# A minibinder for a Neisseria IS110 family transposase

A lone cysteine lay among the strands of the binding site on the target, an IS110 family transposase from Neisseria. The 66-residue minibinder met these strands and the neighbouring helices with three helices and a short strand of its own. Every structure and binding effect described here was computed, not measured.

Target sequence: MSTQYNCAGIDIAKRNFVIAVSSLSKTKTKTETNNPKGIAHTIEYLKKHNVALVVMESTGGLEIPAAKAIHRAGMAVIIANPRQTHQFAQSQSLTKTDAKDAQMLAFFAQMM

Starting binder sequence: SPRARLREMLRRYFVRNRASPEEAGEALARFFESDPENRLFGATPETLRRAFSAEAEQVIAEIRAQ

Computed backbone of the complex, before any changes:
Amino acid sequence: MSTQYNCAGIDIAKRNFVIAVSSLSKTKTKTETNNPKGIAHTIEYLKKHNVALVVMESTGGLEIPAAKAIHRAGMAVIIANPRQTHQFAQSQSLTKTDAKDAQMLAFFAQMM
Amino acid sequence: SPRARLREMLRRYFVRNRASPEEAGEALARFFESDPENRLFGATPETLRRAFSAEAEQVIAEIRAQ
Repeated sequence: MSTQYNCAGIDIAKRNFVIAVSSLSKTKTKTETNNPKGIAHTIEYLKKHNVALVVMESTGGLEIPAAKAIHRAGMAVIIANPRQTHQFAQSQSLTKTDAKDAQMLAFFAQMM
Repeated sequence: SPRARLREMLRRYFVRNRASPEEAGEALARFFESDPENRLFGATPETLRRAFSAEAEQVIAEIRAQ
């Protein structure tokens, strides 16, 4: 049987963070405290949903305790530069004047 | 949210390139690998490609259902 390779995104804040798992509805999330208890609950939740990869964004170090614990639990982690991902996502507005959209798409295509 | 951003990146790649889920997943994997400011912990190319391809399947299926 093939192993399911789910991913999750975690939106890190000072006091809590929000988890969204790819095997669930795009509106389904779970919120946990950004402390050792919340991190432990998060790892259990991620394992329950067969998460192999967690993506979070750099938040000035607030992300580090969770990222380390998740990685030690056996899951892969990306800490992404939010400038790059926010610039790409911003281009979805499809405004008539958005030269940023063209630059973001060219940048993404260049990386192909 | 990070997952929403991933989904949007996969959507735009598919719309522009008409990529398969596997092609879109590989492209996103290369995108994250290409920026040295991204930090990858245990994220092998295979893990990235497979996880992103699975998300791309969902995104592409939603587009086609519209």

Each mutant of the binder was made from, and compared with, the current lead, which at first was the starting design.

1. Ala51Ile enlarged a residue in the binder's third helix that rested against the target's Leu53. With it installed, the mutant was predicted to be an equivalent binder and was not kept. Isoleucine also reached the target's Cys7 and Ala52, but the extra contact brought no evident benefit.

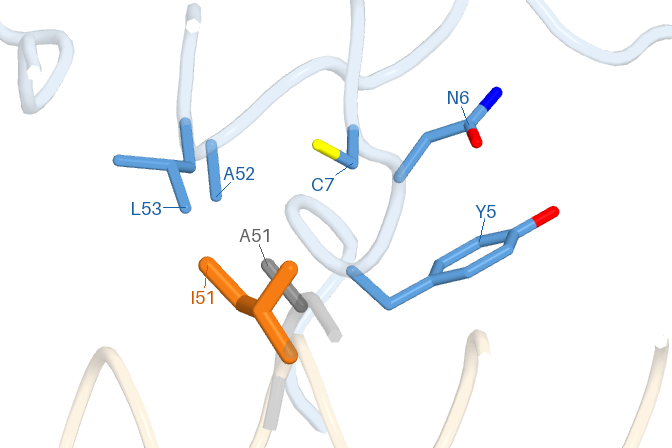
Ala51Ile beside the target's Cys7, Ala52 and Leu53, with the old side chain gray, the new one orange and target residues blue. Here and below, any dashes link polar atoms that lie close in one sampled model; some don't hold up in repeat predictions, and the text doesn't count them.

2. Phe52Ile replaced a third-helix ring that lay on the target's Leu53 and Val55. The binder's predicted hold loosened, and the mutant could not be placed reliably. The shorter, branched side chain probably covered this hydrophobic strand surface less well.

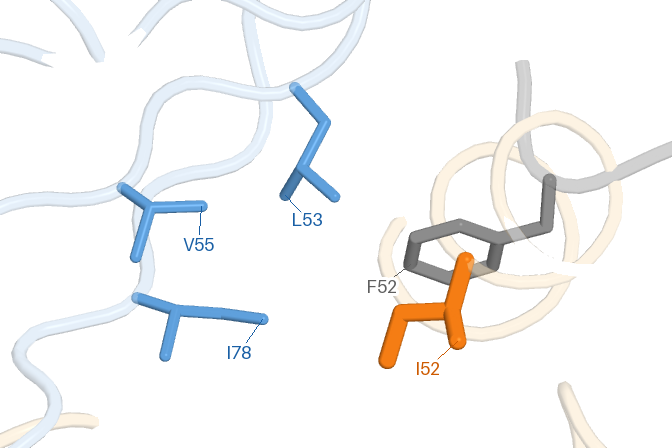
Phe52Ile with the target's Leu53, Val55 and Ile78.

3. Arg39Asn altered the binder's strand, where arginine formed a salt bridge with the target's Glu63 and paired backbones with its Ile79. The change was computed to be neutral for binding. The binder shifted, and asparagine only grazed the target's Val77 and Ile78, suggesting that arginine's interactions were dispensable. The current lead stayed.

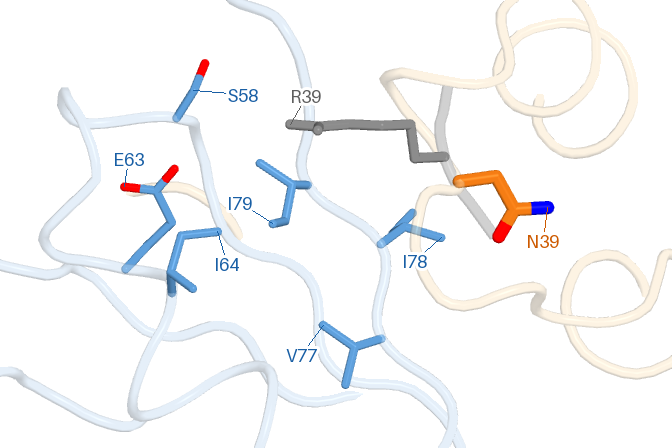
Arg39Asn near the target's Glu63, Val77, Ile78 and Ile79.

4. Ala43Phe put a ring in a binder loop, where alanine had brushed the target's Leu53, Ala76, Val77 and Ile78. When the binder carried it, predicted affinity fell sharply. No trustworthy complex emerged, perhaps because a space that suited a methyl group could not take a ring.

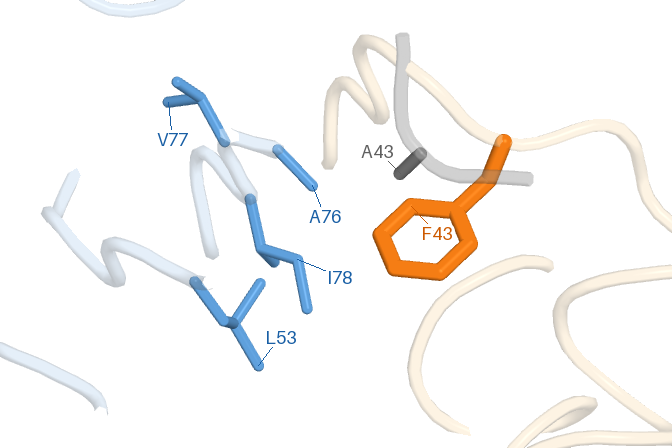
Ala43Phe among the target's Leu53, Ala76, Val77 and Ile78.

5. Phe41Asp changed a binder strand residue that lay against the target's His71, Val77 and Ile79 and paired backbones with that valine. Predicted binding weakened greatly, leaving the binder's position uncertain. The likely cost was twofold: lost ring packing, and a charge that is expensive to pull out of water.

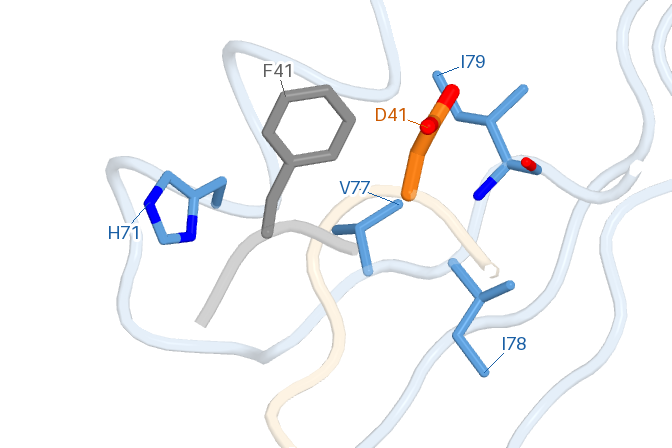
Phe41Asp, laid onto the earlier design's pose, with the target's His71, Val77 and Ile79.

6. Thr47Gly removed a third-helix side chain that skimmed the target's Tyr5, Ala52, Leu53 and Ala76. With glycine installed, the mutant was modelled as an inferior binder, with no dependable placement. Because threonine touched so little, glycine's flexibility may have done the harm by destabilizing the helix.

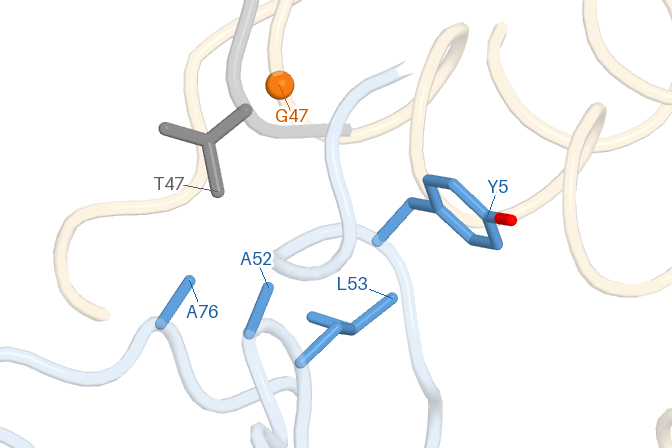
Thr47Gly near the target's Tyr5, Ala52, Leu53 and Ala76.

7. Pro2Ala, Arg39Leu and Thr47Ile came together. On the target, proline had touched Gly9, Ile10 and Asp11, arginine had engaged Glu63 and Ile79, and threonine had made only glancing contact. The predicted hold was essentially unchanged, and none was kept. In a shifted pose, alanine hydrogen-bonded through its backbone to the target's Asp11, leucine kept the strand pairing without the salt bridge, and isoleucine met the target's Ala76. Gains and losses may have cancelled.

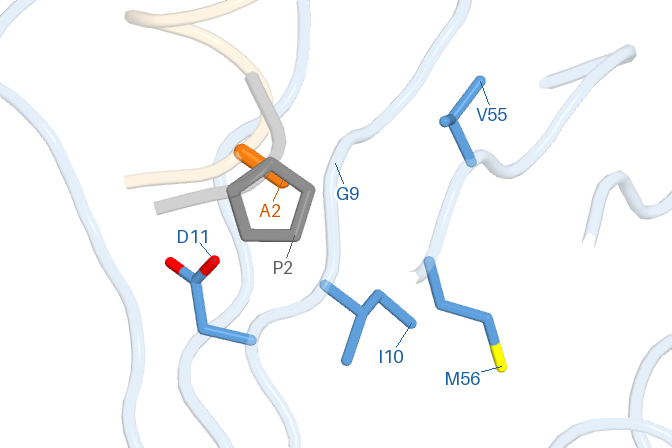
Pro2Ala beside the target's Gly9, Ile10 and Asp11.

8. Ala27Met lengthened a residue in the binder's second helix that scarcely reached the target's Met112. The change was predicted to be neutral and was set aside. Methionine met the target's Phe108 while the binder's Tyr13 lost both Phe108 and Met112, so one contact apparently substituted for others.

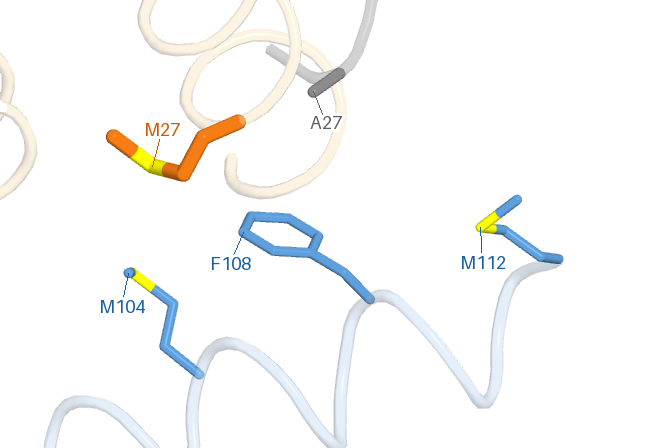
Ala27Met with the target's Met104, Phe108 and Met112.

9. Phe31Met, Thr47Glu and Leu48Ala were combined. Phenylalanine had contacted the target's Gln84, Phe107, Phe108 and Met111, and leucine its Leu53 and Ile78, while threonine sat at the fringe. When the binder carried all three, computed affinity fell steeply, and no credible arrangement was found. Lost hydrophobic packing was a plausible cause, though no single mutation could be blamed.

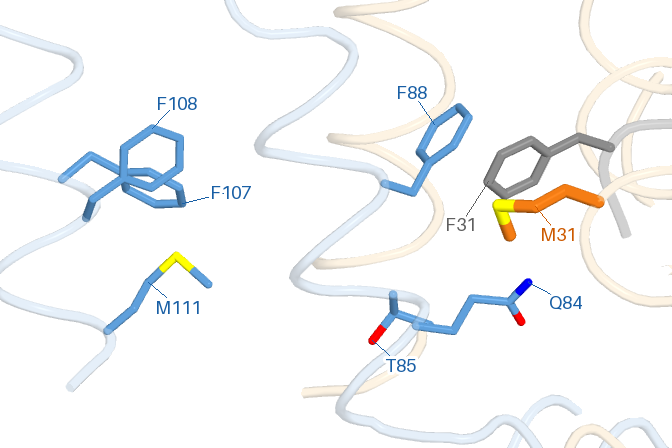
Phe31Met among the target's Gln84, Phe107, Phe108 and Met111.

10. Asn38Ile replaced a binder loop residue that touched the target's Ala80 and hydrogen-bonded to its Gln84 and the backbone of its Asn81. Predicted binding weakened, and the complex was poorly defined. An isoleucine side chain cannot form hydrogen bonds, which probably left the loop unanchored.

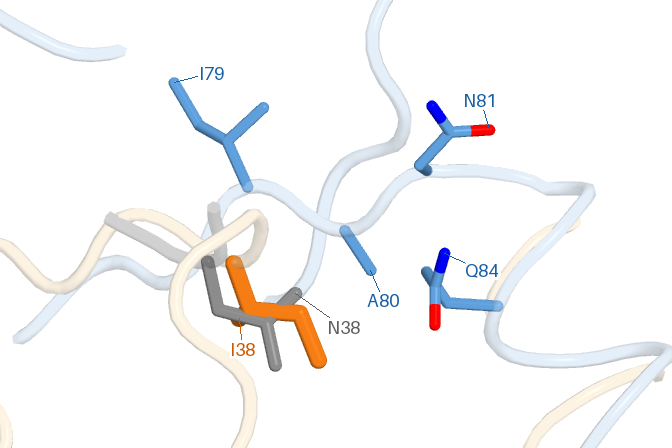
Asn38Ile beside the target's Ala80, Asn81 and Gln84.

11. Phe41Asn exchanged the ring lying on the target's His71, Val77 and Ile79 for a neutral amide. With it installed, the mutant was predicted to be a poorer binder. Asparagine kept the backbone pairing and touched the histidine and valine, but lost the isoleucine. Together with the aspartate result, this suggested that the position needed hydrophobic bulk.

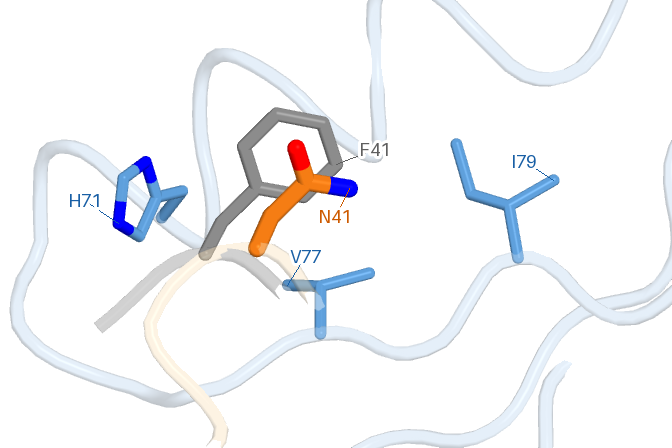
Phe41Asn with the target's His71, Val77 and Ile79.

12. Arg3Leu, Glu8Gln and Glu37Asp arrived together. Arginine had lain along the target's Ala20, Val21 and Ser22, hydrogen-bonding to the backbone there. The binder's Glu8 had grazed the target's Ala89, and Glu37 had hydrogen-bonded to the target's Asn81. The predicted hold tightened, and this mutant became the current lead. Leucine covered arginine's patch, glutamine settled against the alanine, and aspartate stayed beside the asparagine. Leucine plausibly suited that largely nonpolar patch, but the mutations' contributions could not be separated here.

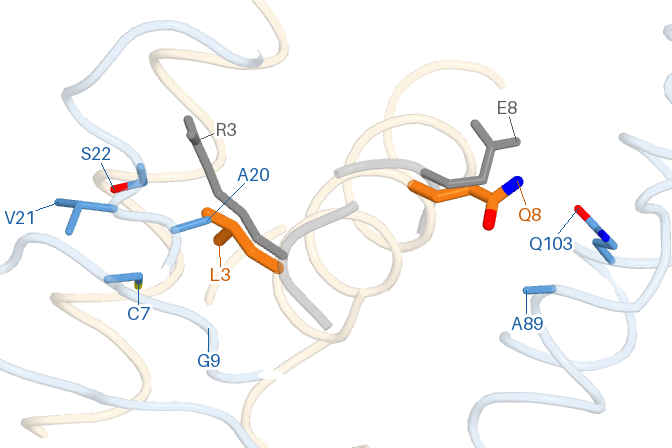
Arg3Leu and Glu8Gln with the target's Ala20, Val21, Ser22 and Ala89.

13. Ile60Leu altered a third-helix residue with no lasting contact to the target. The change hurt predicted binding. Leucine reached the target's Met112, while the binder's Arg11 came near the target's Lys26. Repulsion between those positive charges may have contributed, but the contacts gave no clear explanation.

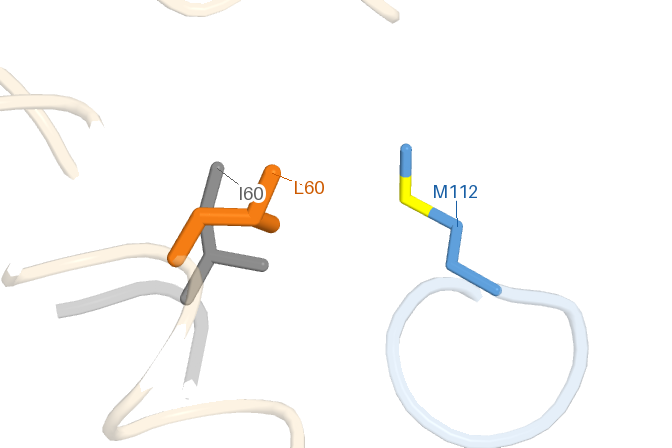
Ile60Leu near the target's Met112.

14. Glu55Tyr replaced a third-helix glutamate that hydrogen-bonded to the target's Ser22. When the binder carried it, predicted affinity rose, and the mutation joined the current lead. Tyrosine leaned on that serine, whose backbone gained a hydrogen bond from the binder's Gln58. The ring probably covered this edge of the site without the cost of partly burying a charge.

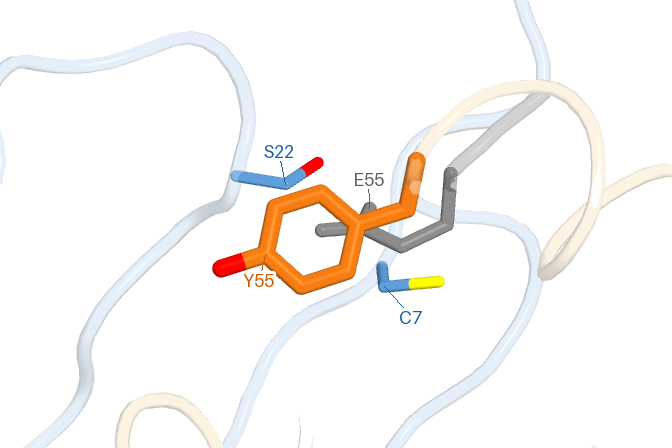
Glu55Tyr beside the target's Cys7 and Ser22.

15. Thr47Ile, now alone, replaced the threonine that skimmed the target's Tyr5, Ala52 and Ala76. Predicted binding improved, and the mutation was carried forward. Isoleucine nestled against the target's Tyr5 and Ala76, probably because a larger, nonpolar side chain filled the gap better. In mutant 7, the accompanying mutations or the different background may have masked this benefit.

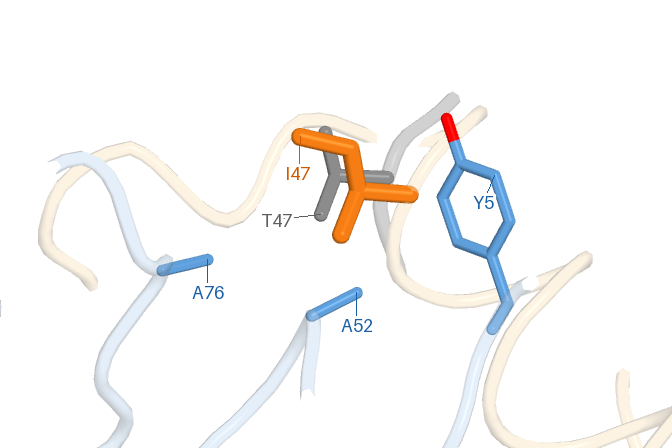
Thr47Ile with the target's Tyr5, Ala52 and Ala76.

16. Leu3Ala trimmed the first-helix leucine that covered the target's Ala8, Ala20, Val21 and Ser22. With alanine installed, the mutant was computed to be an inferior binder. It only brushed the target's Gly9 and Ala20, supporting the view that leucine's reach across this patch mattered.

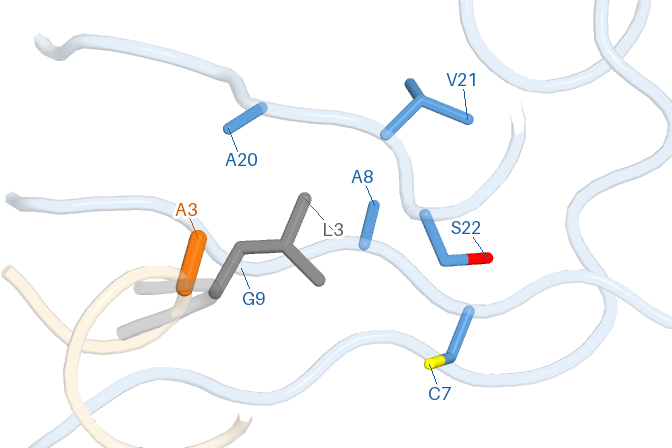
Leu3Ala near the target's Ala8, Gly9, Ala20, Val21 and Ser22.

17. Ala51Ser added a hydroxyl to a side chain touching the target's Tyr5 and Leu53. The predicted hold was about the same, and the current lead stayed. Serine kept those neighbours, and since isoleucine had also been tolerated, the position appeared permissive.

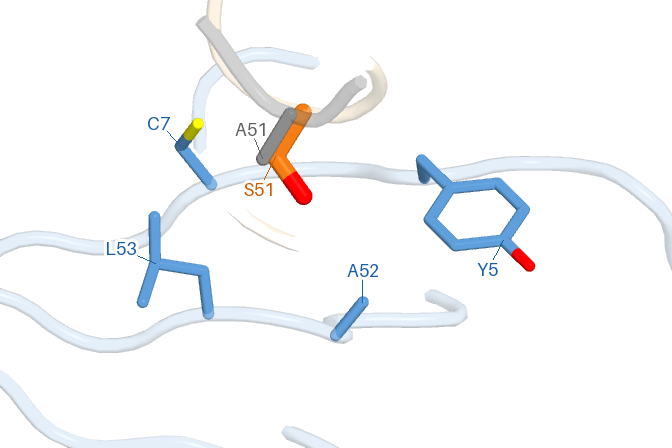
Ala51Ser beside the target's Tyr5 and Leu53.

18. Asp37Glu restored the original loop residue where aspartate now hydrogen-bonded to the target's Asn81. The change was modelled as neutral and was not kept. Glutamate made the same bond, suggesting that either acid served and that Glu37Asp had added little to mutant 12.

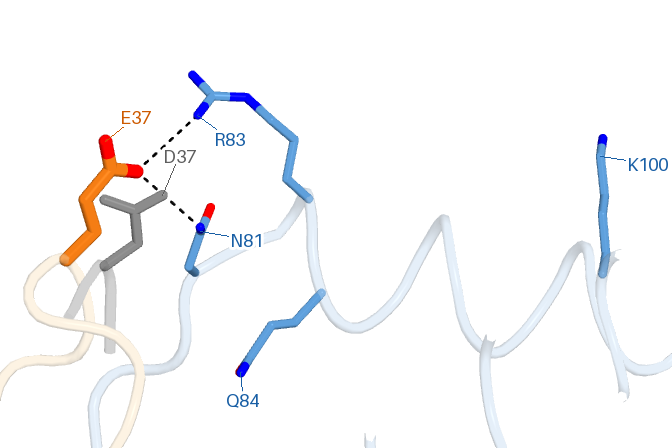
Asp37Glu near the target's Asn81, Arg83 and Gln84.

The best design overall was mutant 15, carrying Arg3Leu, Glu8Gln, Glu37Asp, Thr47Ile and Glu55Tyr. It was predicted to bind far better than the start, with a confidently modelled interface.

Final binder sequence: SPLARLRQMLRRYFVRNRASPEEAGEALARFFESDPDNRLFGATPEILRRAFSAYAEQVIAEIRAQ

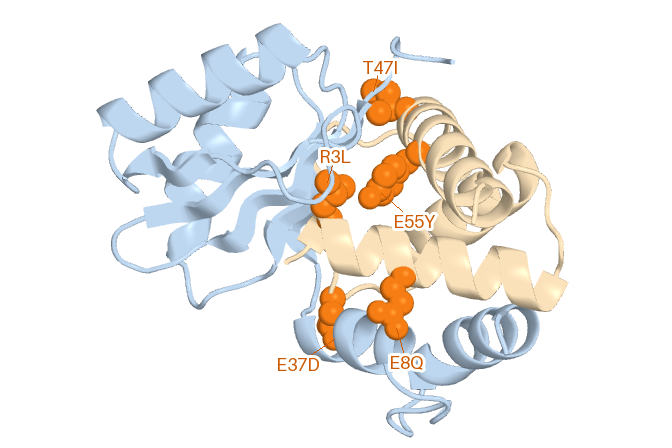
The final complex, with the target pale blue, the binder pale orange and side chains that differ from the start as orange spheres.

Overall, the predictions favored hydrophobic coverage of the target's strands. On the binder, that meant leucine at position 3, isoleucine at 47 and phenylalanines at 41 and 52, with tyrosine at 55 against the target's Ser22. They also favored the binder's Asn38 as a polar anchor to the backbone of the target's Asn81. The binder's Phe31 and Leu48 seemed worth keeping, though they were changed only in combination, whereas positions 27, 37, 39 and 51 tolerated the substitutions tried.

The predictions argued against small polar or acidic residues at binder position 41, smaller side chains at 3 and 52, a bulky ring at 43, glycine at 47, isoleucine at 38 and leucine at 60.